Interviewer: The target is a DUF952 domain-containing protein from Anaerolineae, and the binder is a 94-residue minibinder.

Target sequence: MNIYHIVTAGTWREALEYGTYNADTLKNEGFIHCCTLTQIAGVKEMWFKGISDLLQLEIDPQLLSSDLKYEDSHQTGELFPHIYGPLNLDAVIKVTVCE

Starting design: QPLREAEFEVPFRNDLDEDGEPLTVVTVRVTRDDETGRTRFEFELRRRGEPPSTLTVDLTAGGPTRRQDDPDAPFSQEGLAGYTLDAQVLLRRQ

Co-folded model of the target and the binder:
Amino acid sequence: MNIYHIVTAGTWREALEYGTYNADTLKNEGFIHCCTLTQIAGVKEMWFKGISDLLQLEIDPQLLSSDLKYEDSHQTGELFPHIYGPLNLDAVIKVTVCE
Amino acid sequence: QPLREAEFEVPFRNDLDEDGEPLTVVTVRVTRDDETGRTRFEFELRRRGEPPSTLTVDLTAGGPTRRQDDPDAPFSQEGLAGYTLDAQVLLRRQ
Repeated sequence: MNIYHIVTAGTWREALEYGTYNADTLKNEGFIHCCTLTQIAGVKEMWFKGISDLLQLEIDPQLLSSDLKYEDSHQTGELFPHIYGPLNLDAVIKVTVCE
Repeated sequence: QPLREAEFEVPFRNDLDEDGEPLTVVTVRVTRDDETGRTRFEFELRRRGEPPSTLTVDLTAGGPTRRQDDPDAPFSQEGLAGYTLDAQVLLRRQ
């Protein structure tokens, strides 16, 4: 089951130039926040309304070089996919503008 | 209930003191007014020994508005997006 990540177009462009995507949360929390397809609808409802310049990355977990864990890090009662390490760019199989 | 609220903390696991306690915590608070459809996120970044920084995001029919008290505060956009997912789950459980 593919997973999804939201990033600004500028940050994504920097990742393409650098060769890997290293979200700031790797430094602070140790993982990259992702969501499932059904979970992303909630983010769009609350976060993306009227916001431009955001991209949705579709990620194939079988192509990840870093560990993937489904966990509830904030005691919400729901599990979210977290990537524990840099995101290798060849695991990103589709990029869509969030609108 | 016309007003729903939820709150949680995000301790930074890679910024620890000598006892293994986090030095930096982000507090996430969300308020939803179901009658008007307005949602407010309040994010507070707090590092021990420093004044806190705040970011408020109001979601309304006219689009989101953002207000940050310290424009240089290091709020991660990717972190905020992830915290919004957690906040949504907490709101739905009320």

How does the binder sit?

Designer: Its helix lies against the target's His33, Val43, Trp47 and Thr76. Its strands reach the target's Met46, Trp47 and His74, and a binder loop meets the target's Leu26 to Glu29. All structures and changes in binding here are computed, by a model that scores predicted interfaces, and none is measured.

Interviewer: What does the replacement S53A do?

Designer: It is far inferior by the score, and the model cannot place the binder reliably. Ser53, on the binder's fourth strand, has no lasting contact with the target, so the contacts don't explain this.

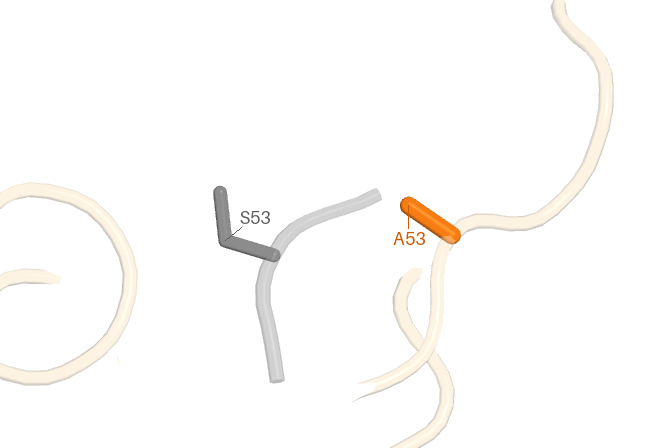
S53A overlaid on the earlier pose, with the old side chain gray and the new one orange; target residues are blue in close-ups, but none is near enough here. Each close-up shows one of several predicted models, with close polar atoms joined by dashes; the description keeps to bonds found in a majority of the models.

Interviewer: What about F41E, F43Y, L85N and R93Q?

Designer: Far inferior, with no dependable pose. Binder Phe41, Phe43 and Leu85 cover the target's Met46, Trp47 and Val43 respectively, while binder Arg93 hydrogen-bonds to target backbone. Making those hydrophobic contacts more polar may be costly, though no replacement is isolated.

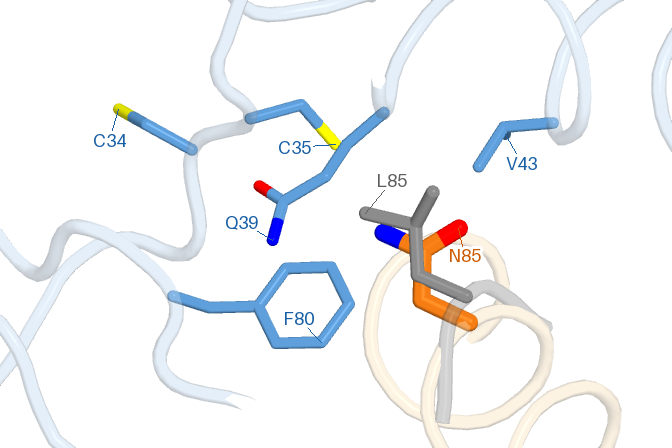
L85N with target Cys35, Val43 and Phe80.

Interviewer: And R13K, N14V, G79A and L90F?

Designer: The score puts that far below the start, and the placement is uncertain. Binder Arg13 and Asn14 hydrogen-bond to the target's Leu26 to Asn28 stretch, which valine's side chain cannot do. In the binder helix, Gly79 grazes target Thr25 and Leu90 rests on target Thr76. The blame can't be divided.

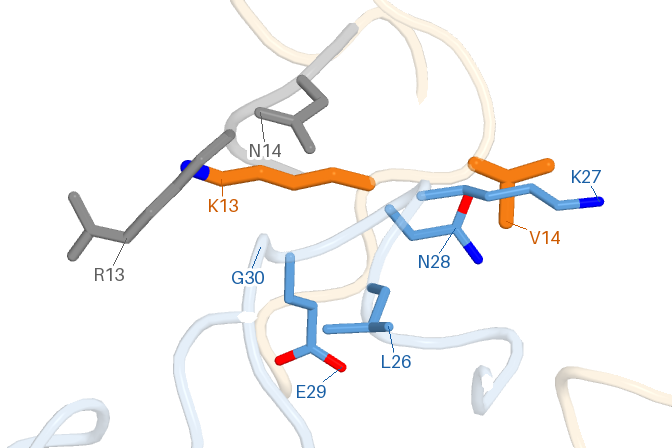
N14V and R13K overlaid on the earlier pose, by target Leu26 to Gly30.

Interviewer: How do F41L, V57A, E78M and R92N fare?

Designer: They are far inferior, leaving no trustworthy pose. Methionine removes the like-charge pairing of binder Glu78 with target Asp24. But the set also shrinks the side chains against target Met46 and Trp47, and removes binder Arg92, the salt-bridge partner of the target's own Glu78. Those losses may outweigh any relief.

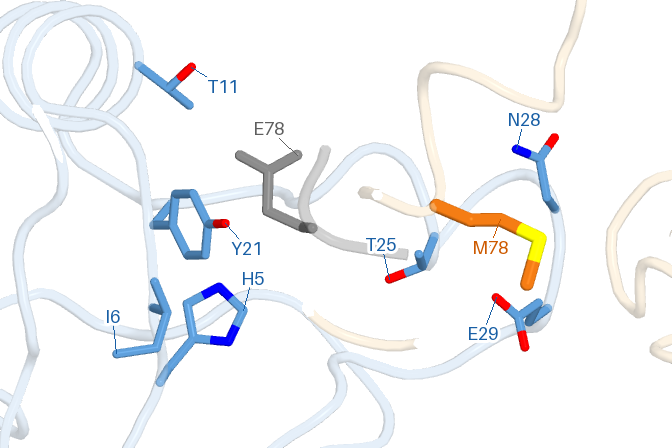
E78M overlaid on the earlier pose, near target His5, Tyr21 and Thr25.

Interviewer: Suppose the step is R13K, F41Y, Y83M and L91F.

Designer: The result is far inferior, and the binder finds no settled position. Binder Tyr83 hydrogen-bonds to target Glu29 and leans on target His33, and methionine lacks both its hydroxyl and its ring. That may matter, though positions 13 and 41 also touch the target. Binder Leu91 makes no steady contact.

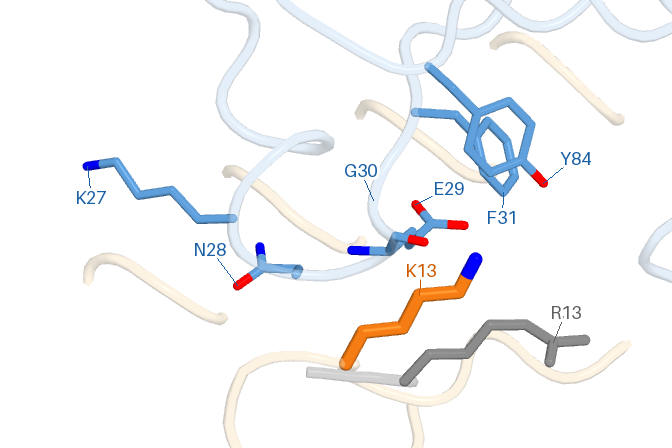
R13K overlaid on the earlier pose, beside target Lys27 to Phe31.

Interviewer: What comes of V10L, F12N, V57A and Q88L?

Designer: A far inferior design, with no clear docking. Binder Val10 and Phe12 lie against target Glu29, Val57 against target Trp47, and Gln88 hydrogen-bonds to the backbone of target Val43. Leucine cannot make that side-chain bond, and asparagine and alanine offer less packing surface, so several losses could combine.

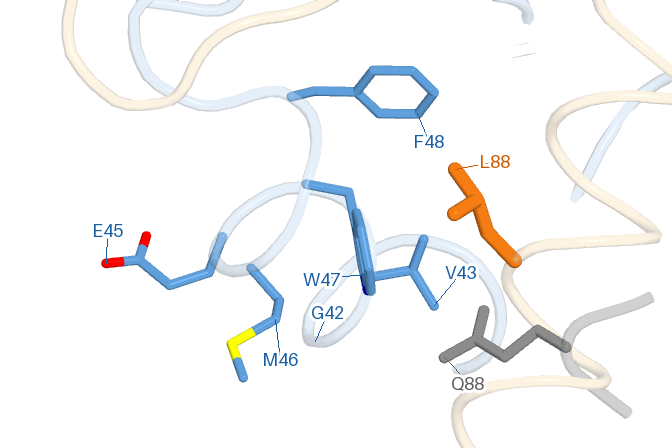
Q88L with target Gly42, Val43 and Met46.

Interviewer: And L59F, E78V, G82I and V89L?

Designer: By the score, far inferior, with the pose unresolved. Binder Leu59 touches target Met46, Gly82 skims target His33, and Val89 meets target Thr76 and Phe80. All three grow, so crowding is possible. Valine also removes binder Glu78's charge, but its separate effect is unknown.

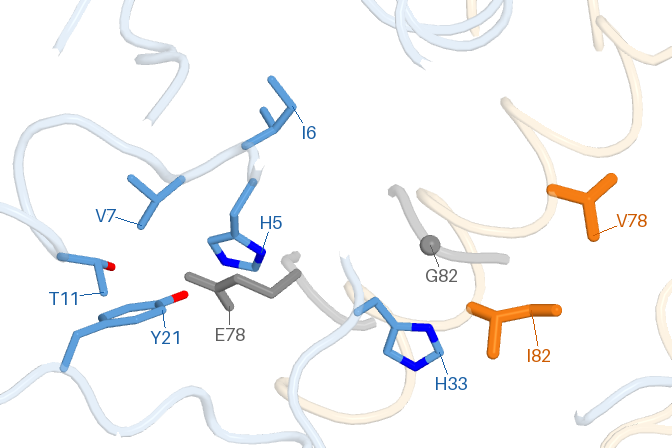
E78V and G82I overlaid on the earlier pose, near target His5, Tyr21 and His33.

Interviewer: Take L59I, E78H, Y83K and R92M.

Designer: That step is far inferior and yields no reliable complex. It changes the branching against target Met46 and removes the negative charge near target Asp24. It also gives up binder Tyr83's ring and Arg92's salt bridge, which lysine and methionine plausibly fail to replace.

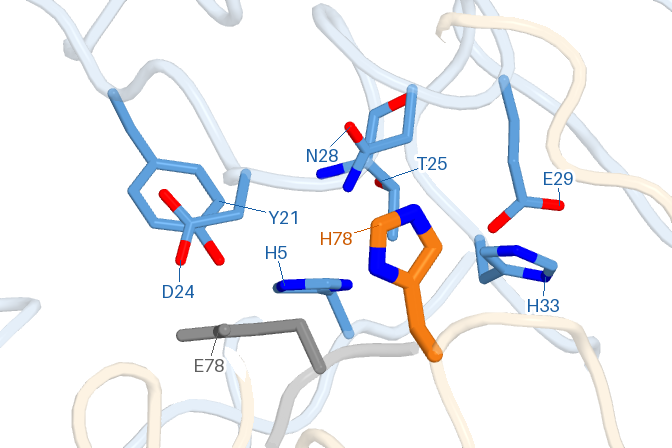
E78H overlaid on the earlier pose, near target His5, Asp24 and Thr25.

Interviewer: What about V30A, Q77R, G79A and V89A?

Designer: This is far superior by the score and becomes the current lead. In the binder helix, Arg77 keeps glutamine's contact with target Thr8 and adds a salt bridge to target Asp53. Ala89 retains valine's contacts, Ala79 still only brushes target Thr25, and Ala30 has no steady contact. The salt bridge may help, as may alanine's liking for helices, but neither is isolated.

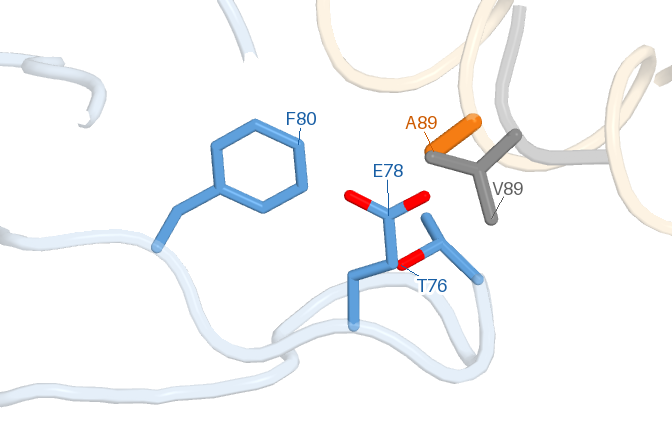
V89A with target Thr76, Glu78 and Phe80.

Interviewer: What does R13S do to that lead?

Designer: It makes it far inferior. Binder Arg13 has a backbone hydrogen bond with target Asn28 and lies against target Glu29, whereas serine hardly reaches Asn28. Neighbouring binder Asn14 loses contacts too. The long side chain probably helps hold the loop where its backbone can bond.

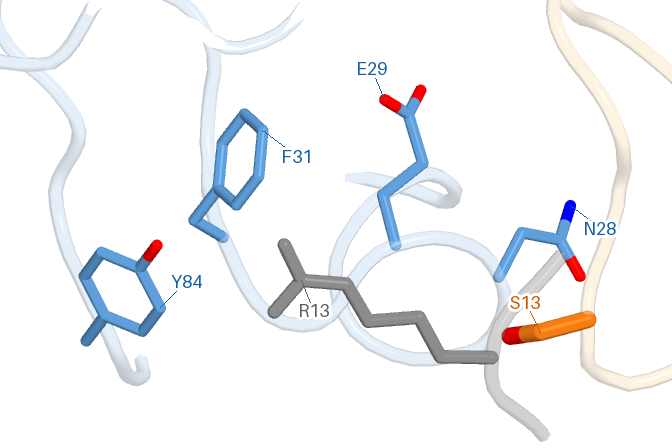
R13S with target Asn28, Glu29 and Phe31.

Interviewer: And V10A, R13Y, L59M and E78A?

Designer: Far inferior to the current lead, with no convincing placement. Binder Val10 and Arg13 both touch target Glu29, and Leu59 touches target Met46. Binder Glu78 now lies against target Val7 and bonds to the backbone of target Thr8. The alanines probably give up contact, but all four sites are suspects.

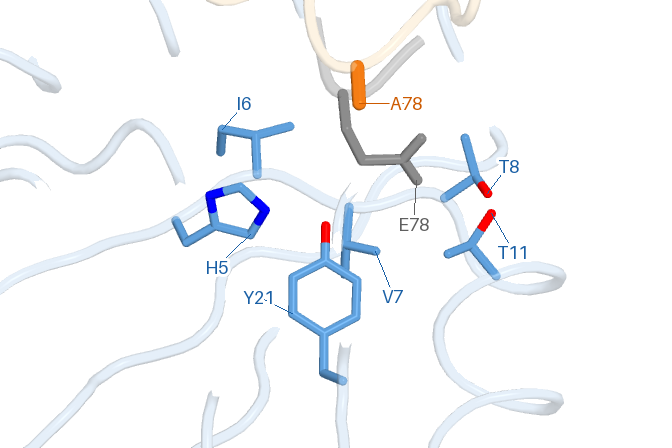
E78A overlaid on the earlier pose, near target Val7 and Thr8.

Interviewer: How about V26I, L45R, G62D and G82E?

Designer: These are superior by the score and give the new current lead. Where binder Gly82 only skimmed target His33, glutamate hydrogen-bonds to target His33 and His82 and lies against target Phe80. A carboxylate suits histidines, which can donate hydrogen bonds. The other three have no lasting target contact, but the pose shifts, so they may contribute indirectly.

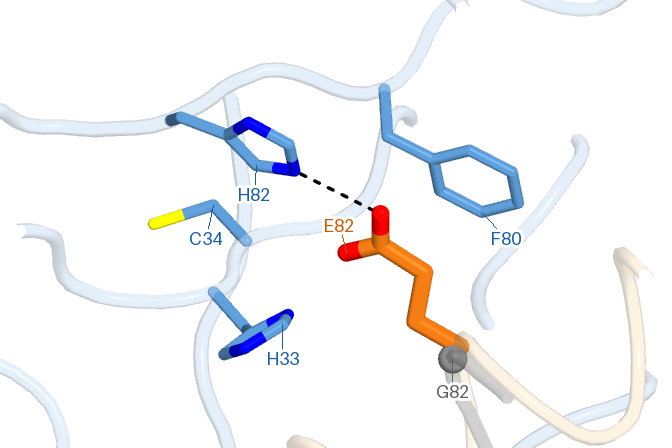
G82E, with the old binder overlaid on the new pose, by target His33, Phe80 and His82.

Interviewer: What happens with F8Y, F12L, L80W and Y83F?

Designer: The design is far inferior, and its position becomes uncertain. Phenylalanine lacks the hydroxyl that links binder Tyr83 to target Glu29, and tryptophan may crowd target Trp47, where binder Leu80 sits. The binder rings against target His74 and Asn28 change too, so the cause stays open.

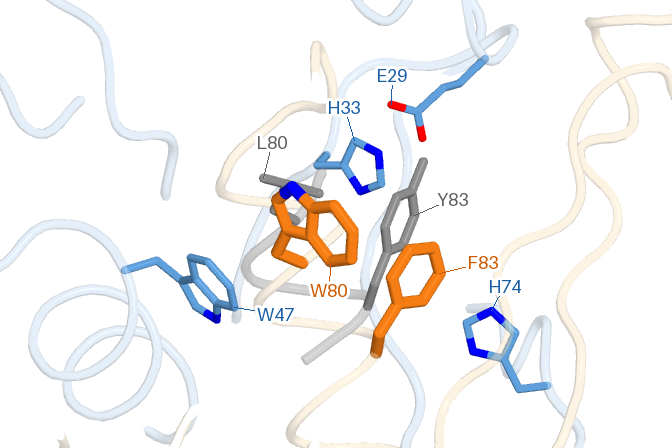
Y83F and L80W with target Glu29, His33, Trp47 and His74.

Interviewer: And F12M, N14H, S76Q and E78D?

Designer: They score about level with the current lead, which stays. Binder Met12 keeps phenylalanine's contacts, and His14 keeps the backbone bond to target Asn28 while trading a bond to target Leu26 for one to Glu29. Binder Gln76 gains a bond to target Asn28, but the shorter Asp78 loses target Ile6 and Phe48. Gains and losses may cancel.

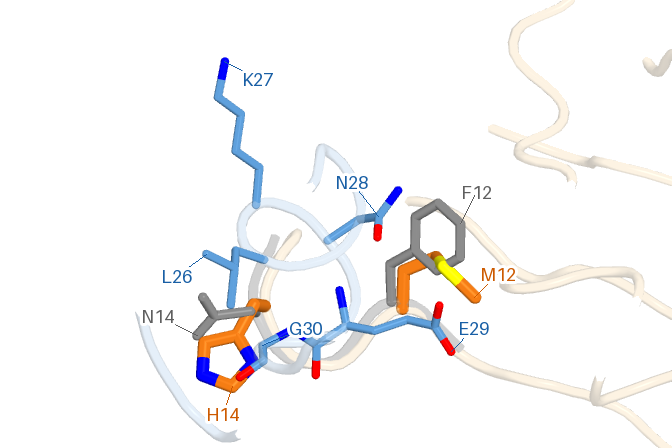
N14H and F12M beside target Leu26 to Gly30.

Interviewer: What does L55W do alone?

Designer: It is superior by the score and is carried forward as the current lead. Binder Leu55, on the fourth strand, has come to rest on target Trp47, yet tryptophan only grazes it. Binder Pro64 and Gln68 take up contact with Trp47 while Phe43 and Arg66 lose it, and binder Glu9 gains a backbone bond to target His74. The benefit seems to come from rearrangement around the larger ring.

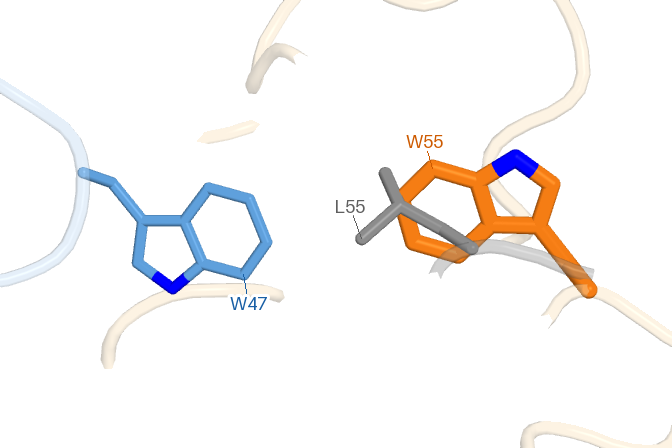
L55W with target Trp47.

Interviewer: How do F8L, N14S, A79L and E82F compare?

Designer: They are far inferior, and the pose moves. Binder Phe82 reaches target His5, His33 and Cys34 but loses glutamate's hydrogen bonds. Binder Ser14 lacks the backbone bond to target Asn28, Leu79 leaves target His33, and Leu8 still touches target His74. The new packing apparently fails to make up for the lost bonds.

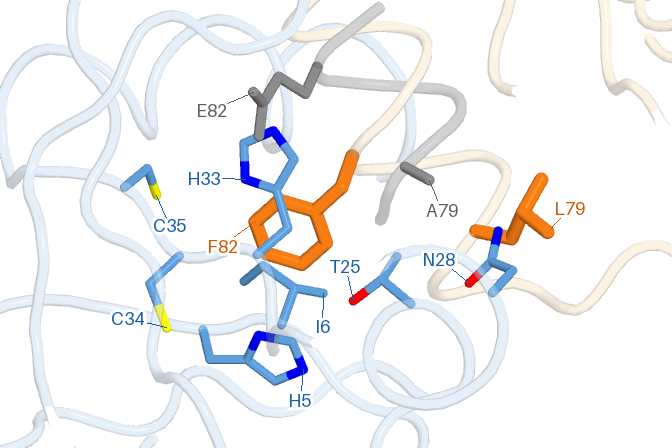
E82F and A79L near target His5, Asn28, His33 and Cys34.

Interviewer: And F12S, L80M, Y83N and A89S?

Designer: That set scores as far inferior, with no credible pose. Binder Phe12 and Tyr83 both rest on target Glu29, and small polar side chains probably cannot fill their places. Binder contacts with target Trp47 and Thr76 are also at stake, at positions 80 and 89.

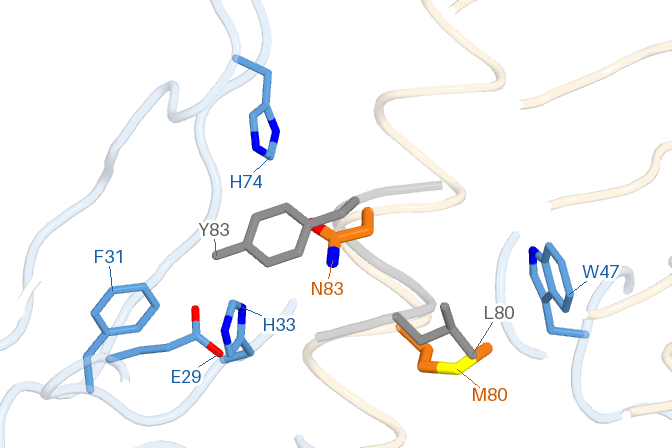
Y83N and L80M with target Glu29, His33, Trp47 and His74.

Interviewer: What about E82D?

Designer: It is far inferior by the score. Binder Asp82 still touches target His33, but both histidine hydrogen bonds disappear and the pose shifts. Aspartate has the same charge and is one methylene shorter, so reach appears to matter.

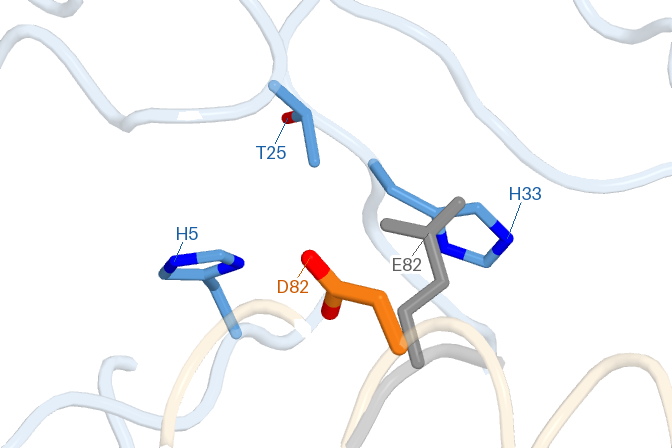
E82D, with the old binder overlaid on the new pose, near target His5, Thr25 and His33.

Interviewer: Which design is best overall?

Designer: The one carrying V26I, V30A, L45R, L55W, G62D, Q77R, G79A, G82E and V89A. It is far superior to the start by the score, and its predicted interface is confident.

Final design: QPLREAEFEVPFRNDLDEDGEPLTVITVRATRDDETGRTRFEFERRRRGEPPSTWTVDLTADGPTRRQDDPDAPFSREALAEYTLDAQALLRRQ

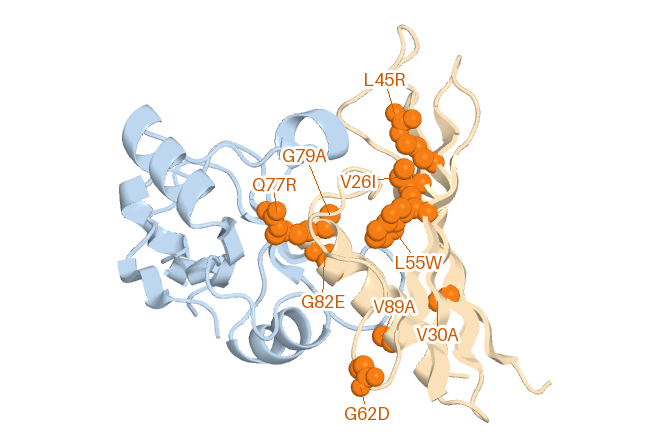
The final complex, with the target pale blue, the binder pale orange and side chains that differ from the start as orange spheres.

Interviewer: So what does this target want from a binder?

Designer: The predictions favor glutamate at binder position 82, long enough to bond with target His33 and His82, and arginine at 13, supporting the loop's backbone pairing with target Asn28. They also favor tryptophan at 55, apparently for its effect on the surrounding contacts. Single replacements support these three.

The rest comes from grouped changes and is less certain. The predictions favor binder Tyr83 bonding to target Glu29, a sizeable hydrophobic residue at 12, and asparagine or histidine at 14. Binder Val57, Leu59, Leu80 and Leu85 supply hydrophobic cover for the target's Val43, Met46 and Trp47. Alanine suffices at binder positions 79 and 89, and Arg77 ends up against target Phe48 and Leu54, without its earlier salt bridge.

They argue against shortening binder Arg13 or Glu82, replacing Tyr83 and making the hydrophobic cover polar. Even binder Ser53, with no steady target contact, is predicted to tolerate alanine poorly in the starting design.